# Minibinder variants against mouse Miro2

The target was the Miro domain of mouse mitochondrial Rho GTPase 2.

Target sequence: RSVLMCKVLGARGVGKSAFLQAFLGNSLGEARDPPEKFPLHTINTVRVNGQEKYLILCEVNADSLLDTSLDTTCDVACLMFDSSDPKTFVHCATIYKRYYMDGQTPCLFIASKADLPEGVAPPGLSPAEFCRRHRLPAPASFSCLGPAMPSTDVFTQLATMATF

Starting binder: MEDEEAAERLRELRRSVRRIYREHRRYERRLRRSGKDTPKARRRASLRLDRAIRRAAEELDRR

Co-folded model of the target and the binder:
């Protein structure tokens, strides 16, 4: 499989657009023309075990979980929450339970804004504990403050999970 | 040299995605004007868009 679709889900304001922009800036050989930004999709290449894959990130605005127009179909789901705001994690956990928990789609929770103080989660609802309970990978961290953060590991991780 | 070829293929793909988005917006506009802009129709349109983009990438990957 050489083309992989990733849905990026989460509440407004958690950093989905910045995440897609960071992925767009990871383009090979793009020296002169700025990459074109599309409304919901960002496409770039990622290496998985030495092979180039096309990874397509699609932003999904799931502010209303009652919206039956929501299409969550993908090869890997990225569930992004603001590490400083526990309500955004609850939102992502609800998406997971509704659309992904009983299926076979790999899911990765991403803690954005990792440069800010971590919010206090209610007892028994920490993101790490939730992911462990559901046999999911531990949440990955992402910060939009600079390329010095290991953001490339997250895109590779998503592509690897989607390839399985 | 291979990096430059990969970069050119990616640019070509992005041009194809621009065309796909233009057709998608036209399709959404037709749905609204005909009164058929239902949640089910929007979901189908989103799926159609995703499939078109995936297909374009697959065709380019095959050369």

All structures and binding outcomes here were predicted by computation, not measured.

## The second helix and the target's K7 and D71

The first variant combined P39K, D50F and R54L in the binder's second helix, and the modelled interface deteriorated. F50 lay against target M5 and K7 but lacked the aspartate's salt bridge to K7 and hydrogen bond to H41. L54 gave up target D75 and the V3 backbone, and K39 left target S69. This patch probably prefers polar partners.

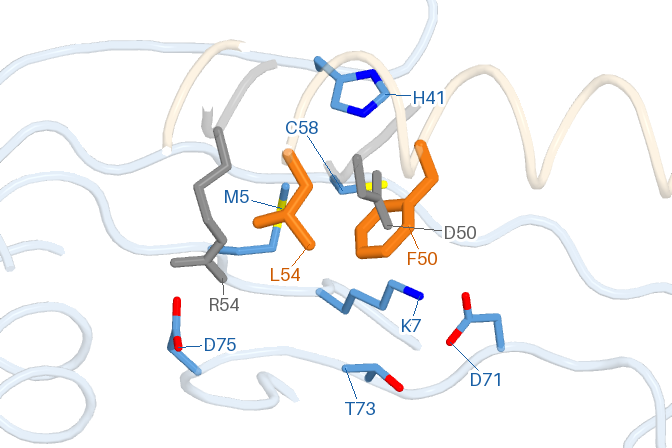
D50F and R54L near target M5, K7, H41 and D75, with old side chains gray, new ones orange and target residues blue. Dashes in these pictures mark polar contacts in a single prediction; some don't hold up in repeat predictions, and the text doesn't count them.

R43L with L47I left the modelled interface essentially unchanged. L43 still touched target S69, though without arginine's hydrogen bond to the L70 backbone, and I47 kept leucine's contact with target D71. The starting design remained the reference.

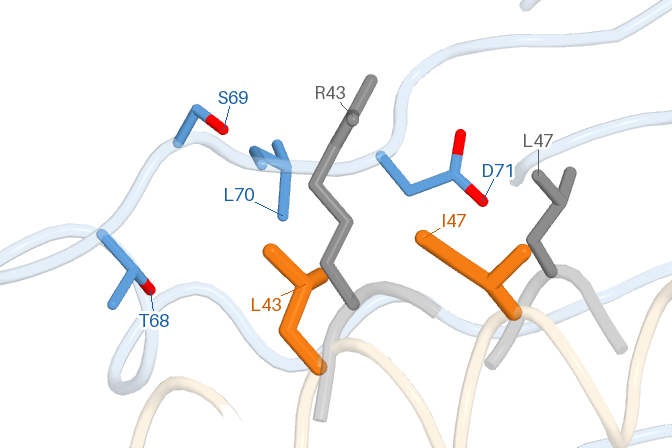
R43L and L47I beside target S69, L70 and D71.

## The target's F38–H41 loop and its surroundings

L13Y, Y21M and D61N together were expected to hurt badly. Binder Y21 had hydrogen-bonded to target L40 and H41, which methionine could hardly do, while L13 and D61 had flanked target Y54. The variant could not be placed reliably, so its contacts offered no explanation.

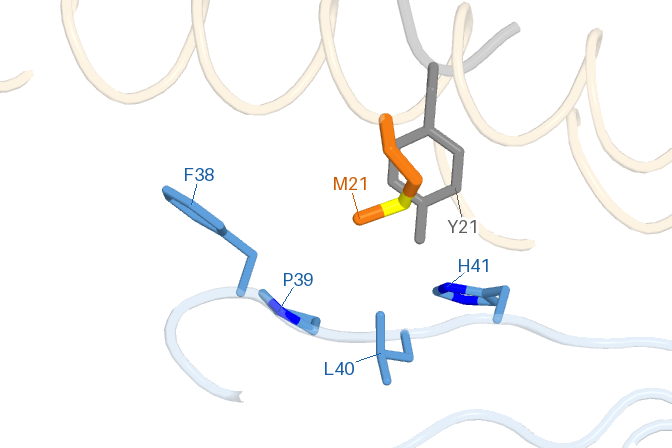
Y21M with target F38, P39, L40 and H41.

With R18Y and D50E, the modelled interface deteriorated sharply. Y18 lost arginine's salt bridge to target E36. The longer E50 no longer paired with target K7 and sat near the like-charged D75. The binder shifted, and its first helix let go of target F38.

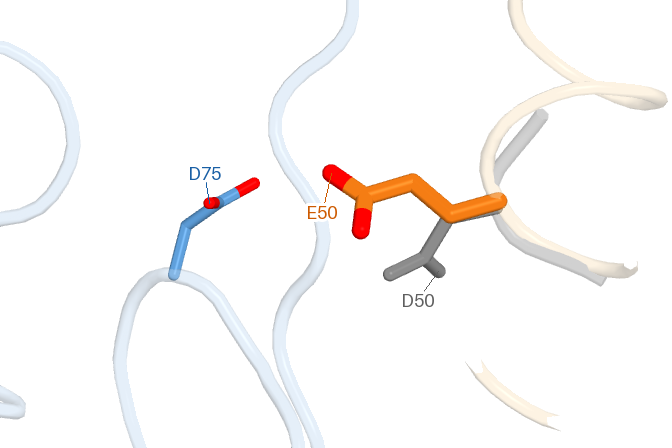
D50E near target D75, with the old binder laid onto the new pose.

Pairing A6H with R54L was also expected to hurt considerably. H6 gained a hydrogen bond to target E52, and L54 rested on target V3 and M5. Arginine's bonds to D75 and the V3 backbone were gone again, suggesting that nonpolar contact was a poor substitute.

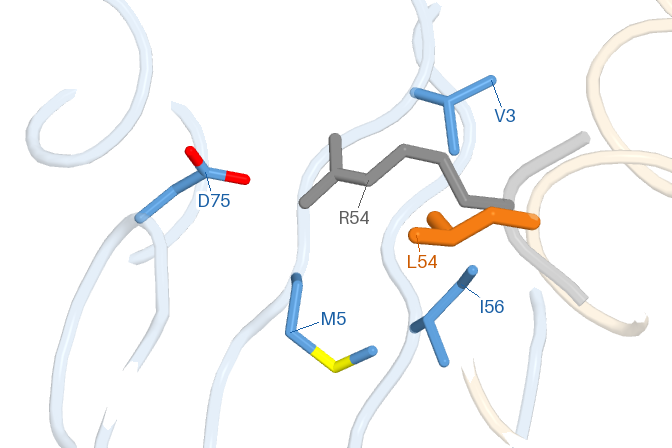
R54L among target V3, M5, I56 and D75.

R18H and S46R made the modelled interface much worse. H18 replaced the salt bridge to target E36 with a hydrogen bond. Where serine had only grazed target D71, R46 reached L40 and the E59 backbone. Binder L10 and L13 meanwhile lost target Y54, so the longer side chain may have unsettled the fit.

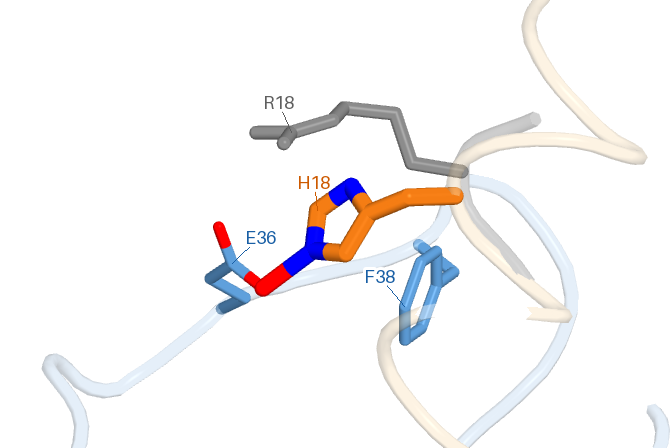
R18H beside target E36 and F38.

A steep deterioration in the modelled interface followed L10K, Y21H and E58H. K10 formed a salt bridge with target E52 but abandoned leucine's contacts with I43 and N44. H21 still bonded to target H41, though not to the loop's backbone. H58 left target V3, and the binder moved.

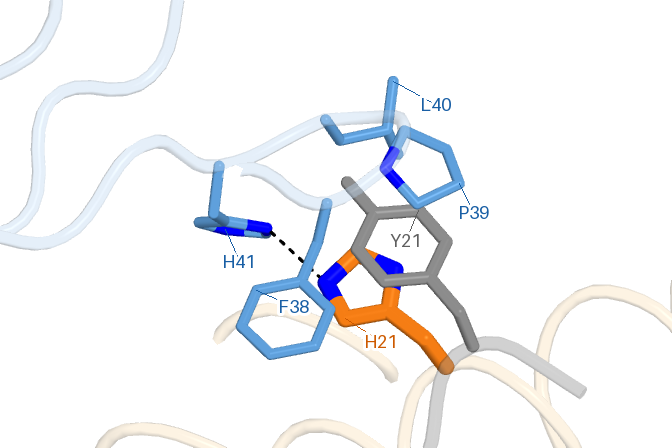
Y21H against target F38, P39, L40 and H41.

The modelled interface improved with I20L, Y21E and R43L, and this variant became the reference. E21 gave up tyrosine's contacts with target F38 and P39 but kept hydrogen bonds to the L40 and H41 backbone and the H41 side chain. A carboxylate is well suited to accepting bonds from backbone NH groups. L43 lay against target S69 and D71, while position 20 made no lasting contact before or after. Glutamate was a plausible contributor, but it was never tested alone.

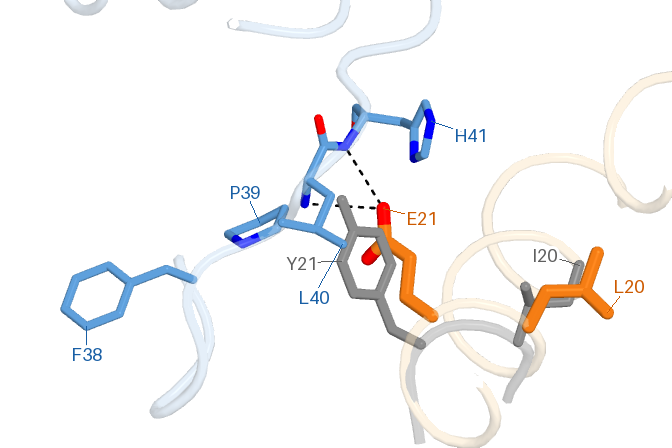
Y21E and I20L near target F38, P39, L40 and H41.

## The first helix and neighbouring target loops

Adding R11Y and H24I to the new reference was expected to hurt. Y11 reached target G29, R32 and D33, where arginine had made no steady contact, and I24 lost histidine's glancing touch on target L40. These contacts did not explain the decline.

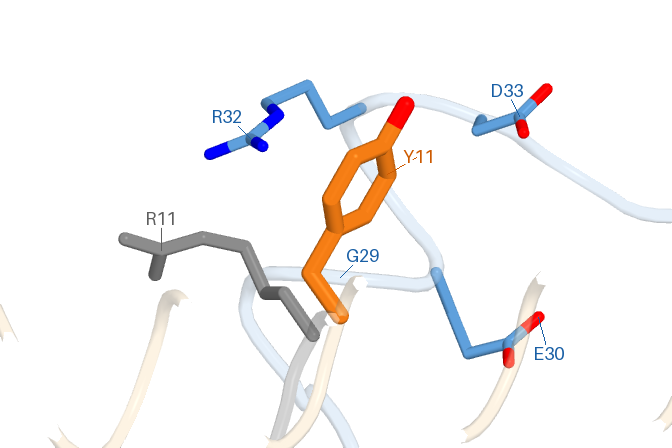
R11Y beside target G29, E30, R32 and D33.

The modelled interface deteriorated markedly under E21Y and L43W. The restored tyrosine bonded to target H41 and the L40 backbone but missed the H41 backbone. Bulky W43 left target S69 and D71 for D67, and the binder shifted, perhaps to accommodate the larger rings.

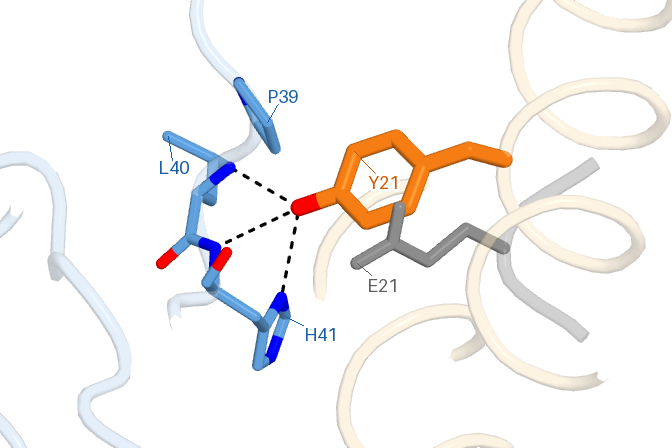
E21Y with target P39, L40 and H41.

R14H, R18E and P39Y were expected to hurt severely. H14 preserved the hydrogen bond to the target I43 backbone, and Y39 settled against target S69. E18 paired with target R32 but surrendered arginine's contacts with P39 and the H41 backbone, possibly loosening the hold on that loop.

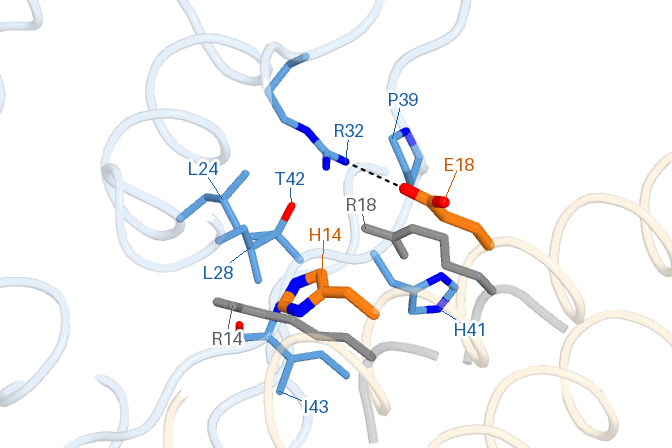
R14H and R18E among target L24, R32, P39, H41 and I43.

## The target's H41 and the strands around V3 and Y54

E21Q with R54D left the modelled interface far poorer. Neutral Q21 held target H41 but lost glutamate's backbone bonds. D54 forfeited the bond to the target V3 backbone and, being acidic, could not pair with D75. Either loss could have mattered.

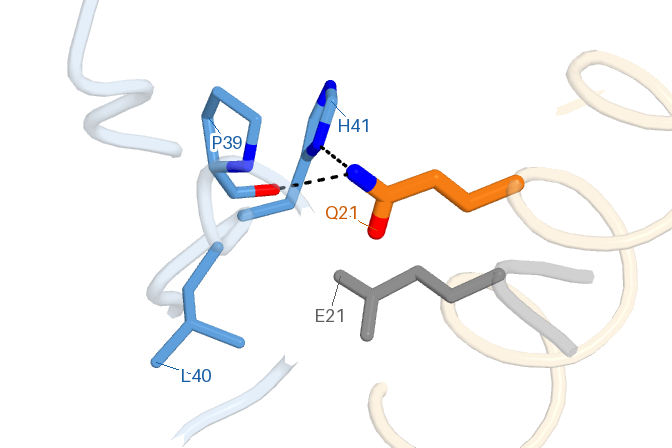
E21Q beside target P39, L40 and H41.

I53V and D61A, both in the second helix, were expected to help, and both were carried into the reference. V53 kept target H41 and added I56. A61 exchanged aspartate's contacts with target R1 for the Y54 ring. Binder D50 also regained its bond to target H41, and binder E58 its contact with V3. Smaller side chains may have let the helix seat better, though neither mutation was isolated.

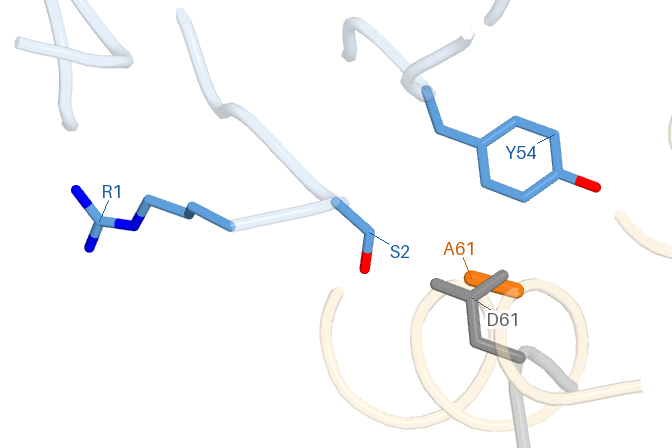
D61A near target R1, S2 and Y54.

Combining E21Y, E58D and A61G caused the modelled interface to deteriorate greatly. Tyrosine again missed the target H41 backbone. D58 left target V3 for a salt bridge with R1, and G61, which has no side chain, traded target Y54 for a backbone bond with S2. In the shifted pose, binder L10 lost target I43 and N44.

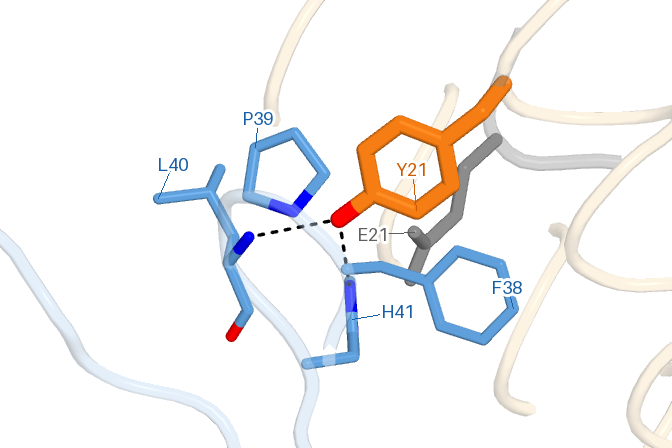
E21Y against target F38, P39, L40 and H41.

R14E and L47F were expected to do substantial harm. E14 lost the hydrogen bond to the target I43 backbone, which arginine and histidine had both made, probably as donors. F47 lost leucine's contact with target D71. Neither held the target steadily, and the binder changed position.

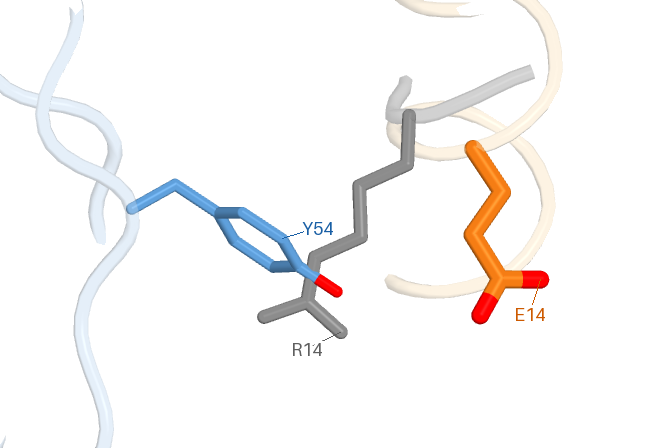
R14E with target Y54, the old binder laid onto the new pose.

With E21L, S46N and R54K, the modelled interface deteriorated heavily. Nonpolar L21 could not hydrogen-bond to the target's L40–H41 segment, and N46 lost the bond serine now made to target D71. K54 kept the salt bridge to target D75 but not the bond to the V3 backbone, so retaining that charge did not rescue this combination.

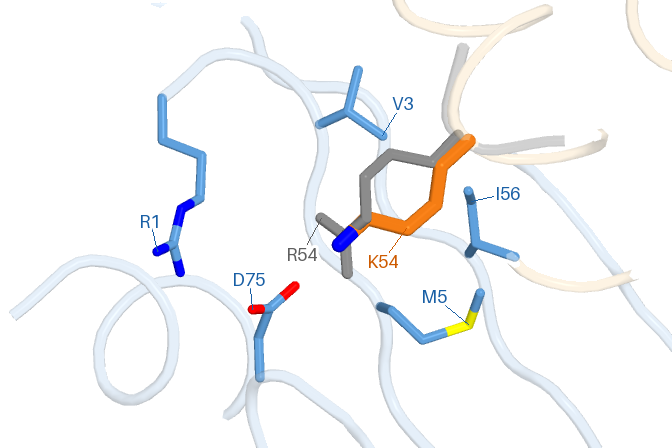
R54K among target V3, M5, I56 and D75.

## What the target wants from a binder

The best design in these predictions carried I20L, Y21E, R43L, I53V and D61A.

Final binder: MEDEEAAERLRELRRSVRRLEREHRRYERRLRRSGKDTPKARLRASLRLDRAVRRAAEELARR

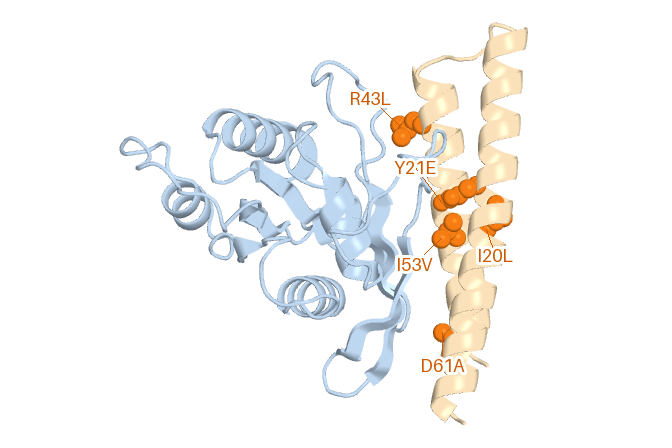
The final complex, with the target pale blue, the binder pale orange and side chains that differ from the start as orange spheres.

Mutations always came in groups, so preferences at single positions are inferences. On the binder's first helix, the predictions favor glutamate at 21 for target L40 and H41, and a hydrogen-bond donor such as arginine at 14 for the target I43 backbone. Nonpolar L10, L13 and V17 covered target I43, with the leucines also reaching Y54.

On the second helix, they favor aspartate at 50 for target K7 and H41, arginine at 54 for target D75 and the V3 backbone, and serine at 46 for target D71. Aliphatic residues at 43 and 47 suited the target's S69–D71 loop. Compact V53, A57 and A61 fitted against target I56, V3 and Y54, respectively.

The predictions argue against replacing D50 or R54, even with the same charge, against giving up the backbone bonds of E21, and against aromatic bulk at 43 or 47. New contacts around the rim did not compensate in variants that lost these central interactions.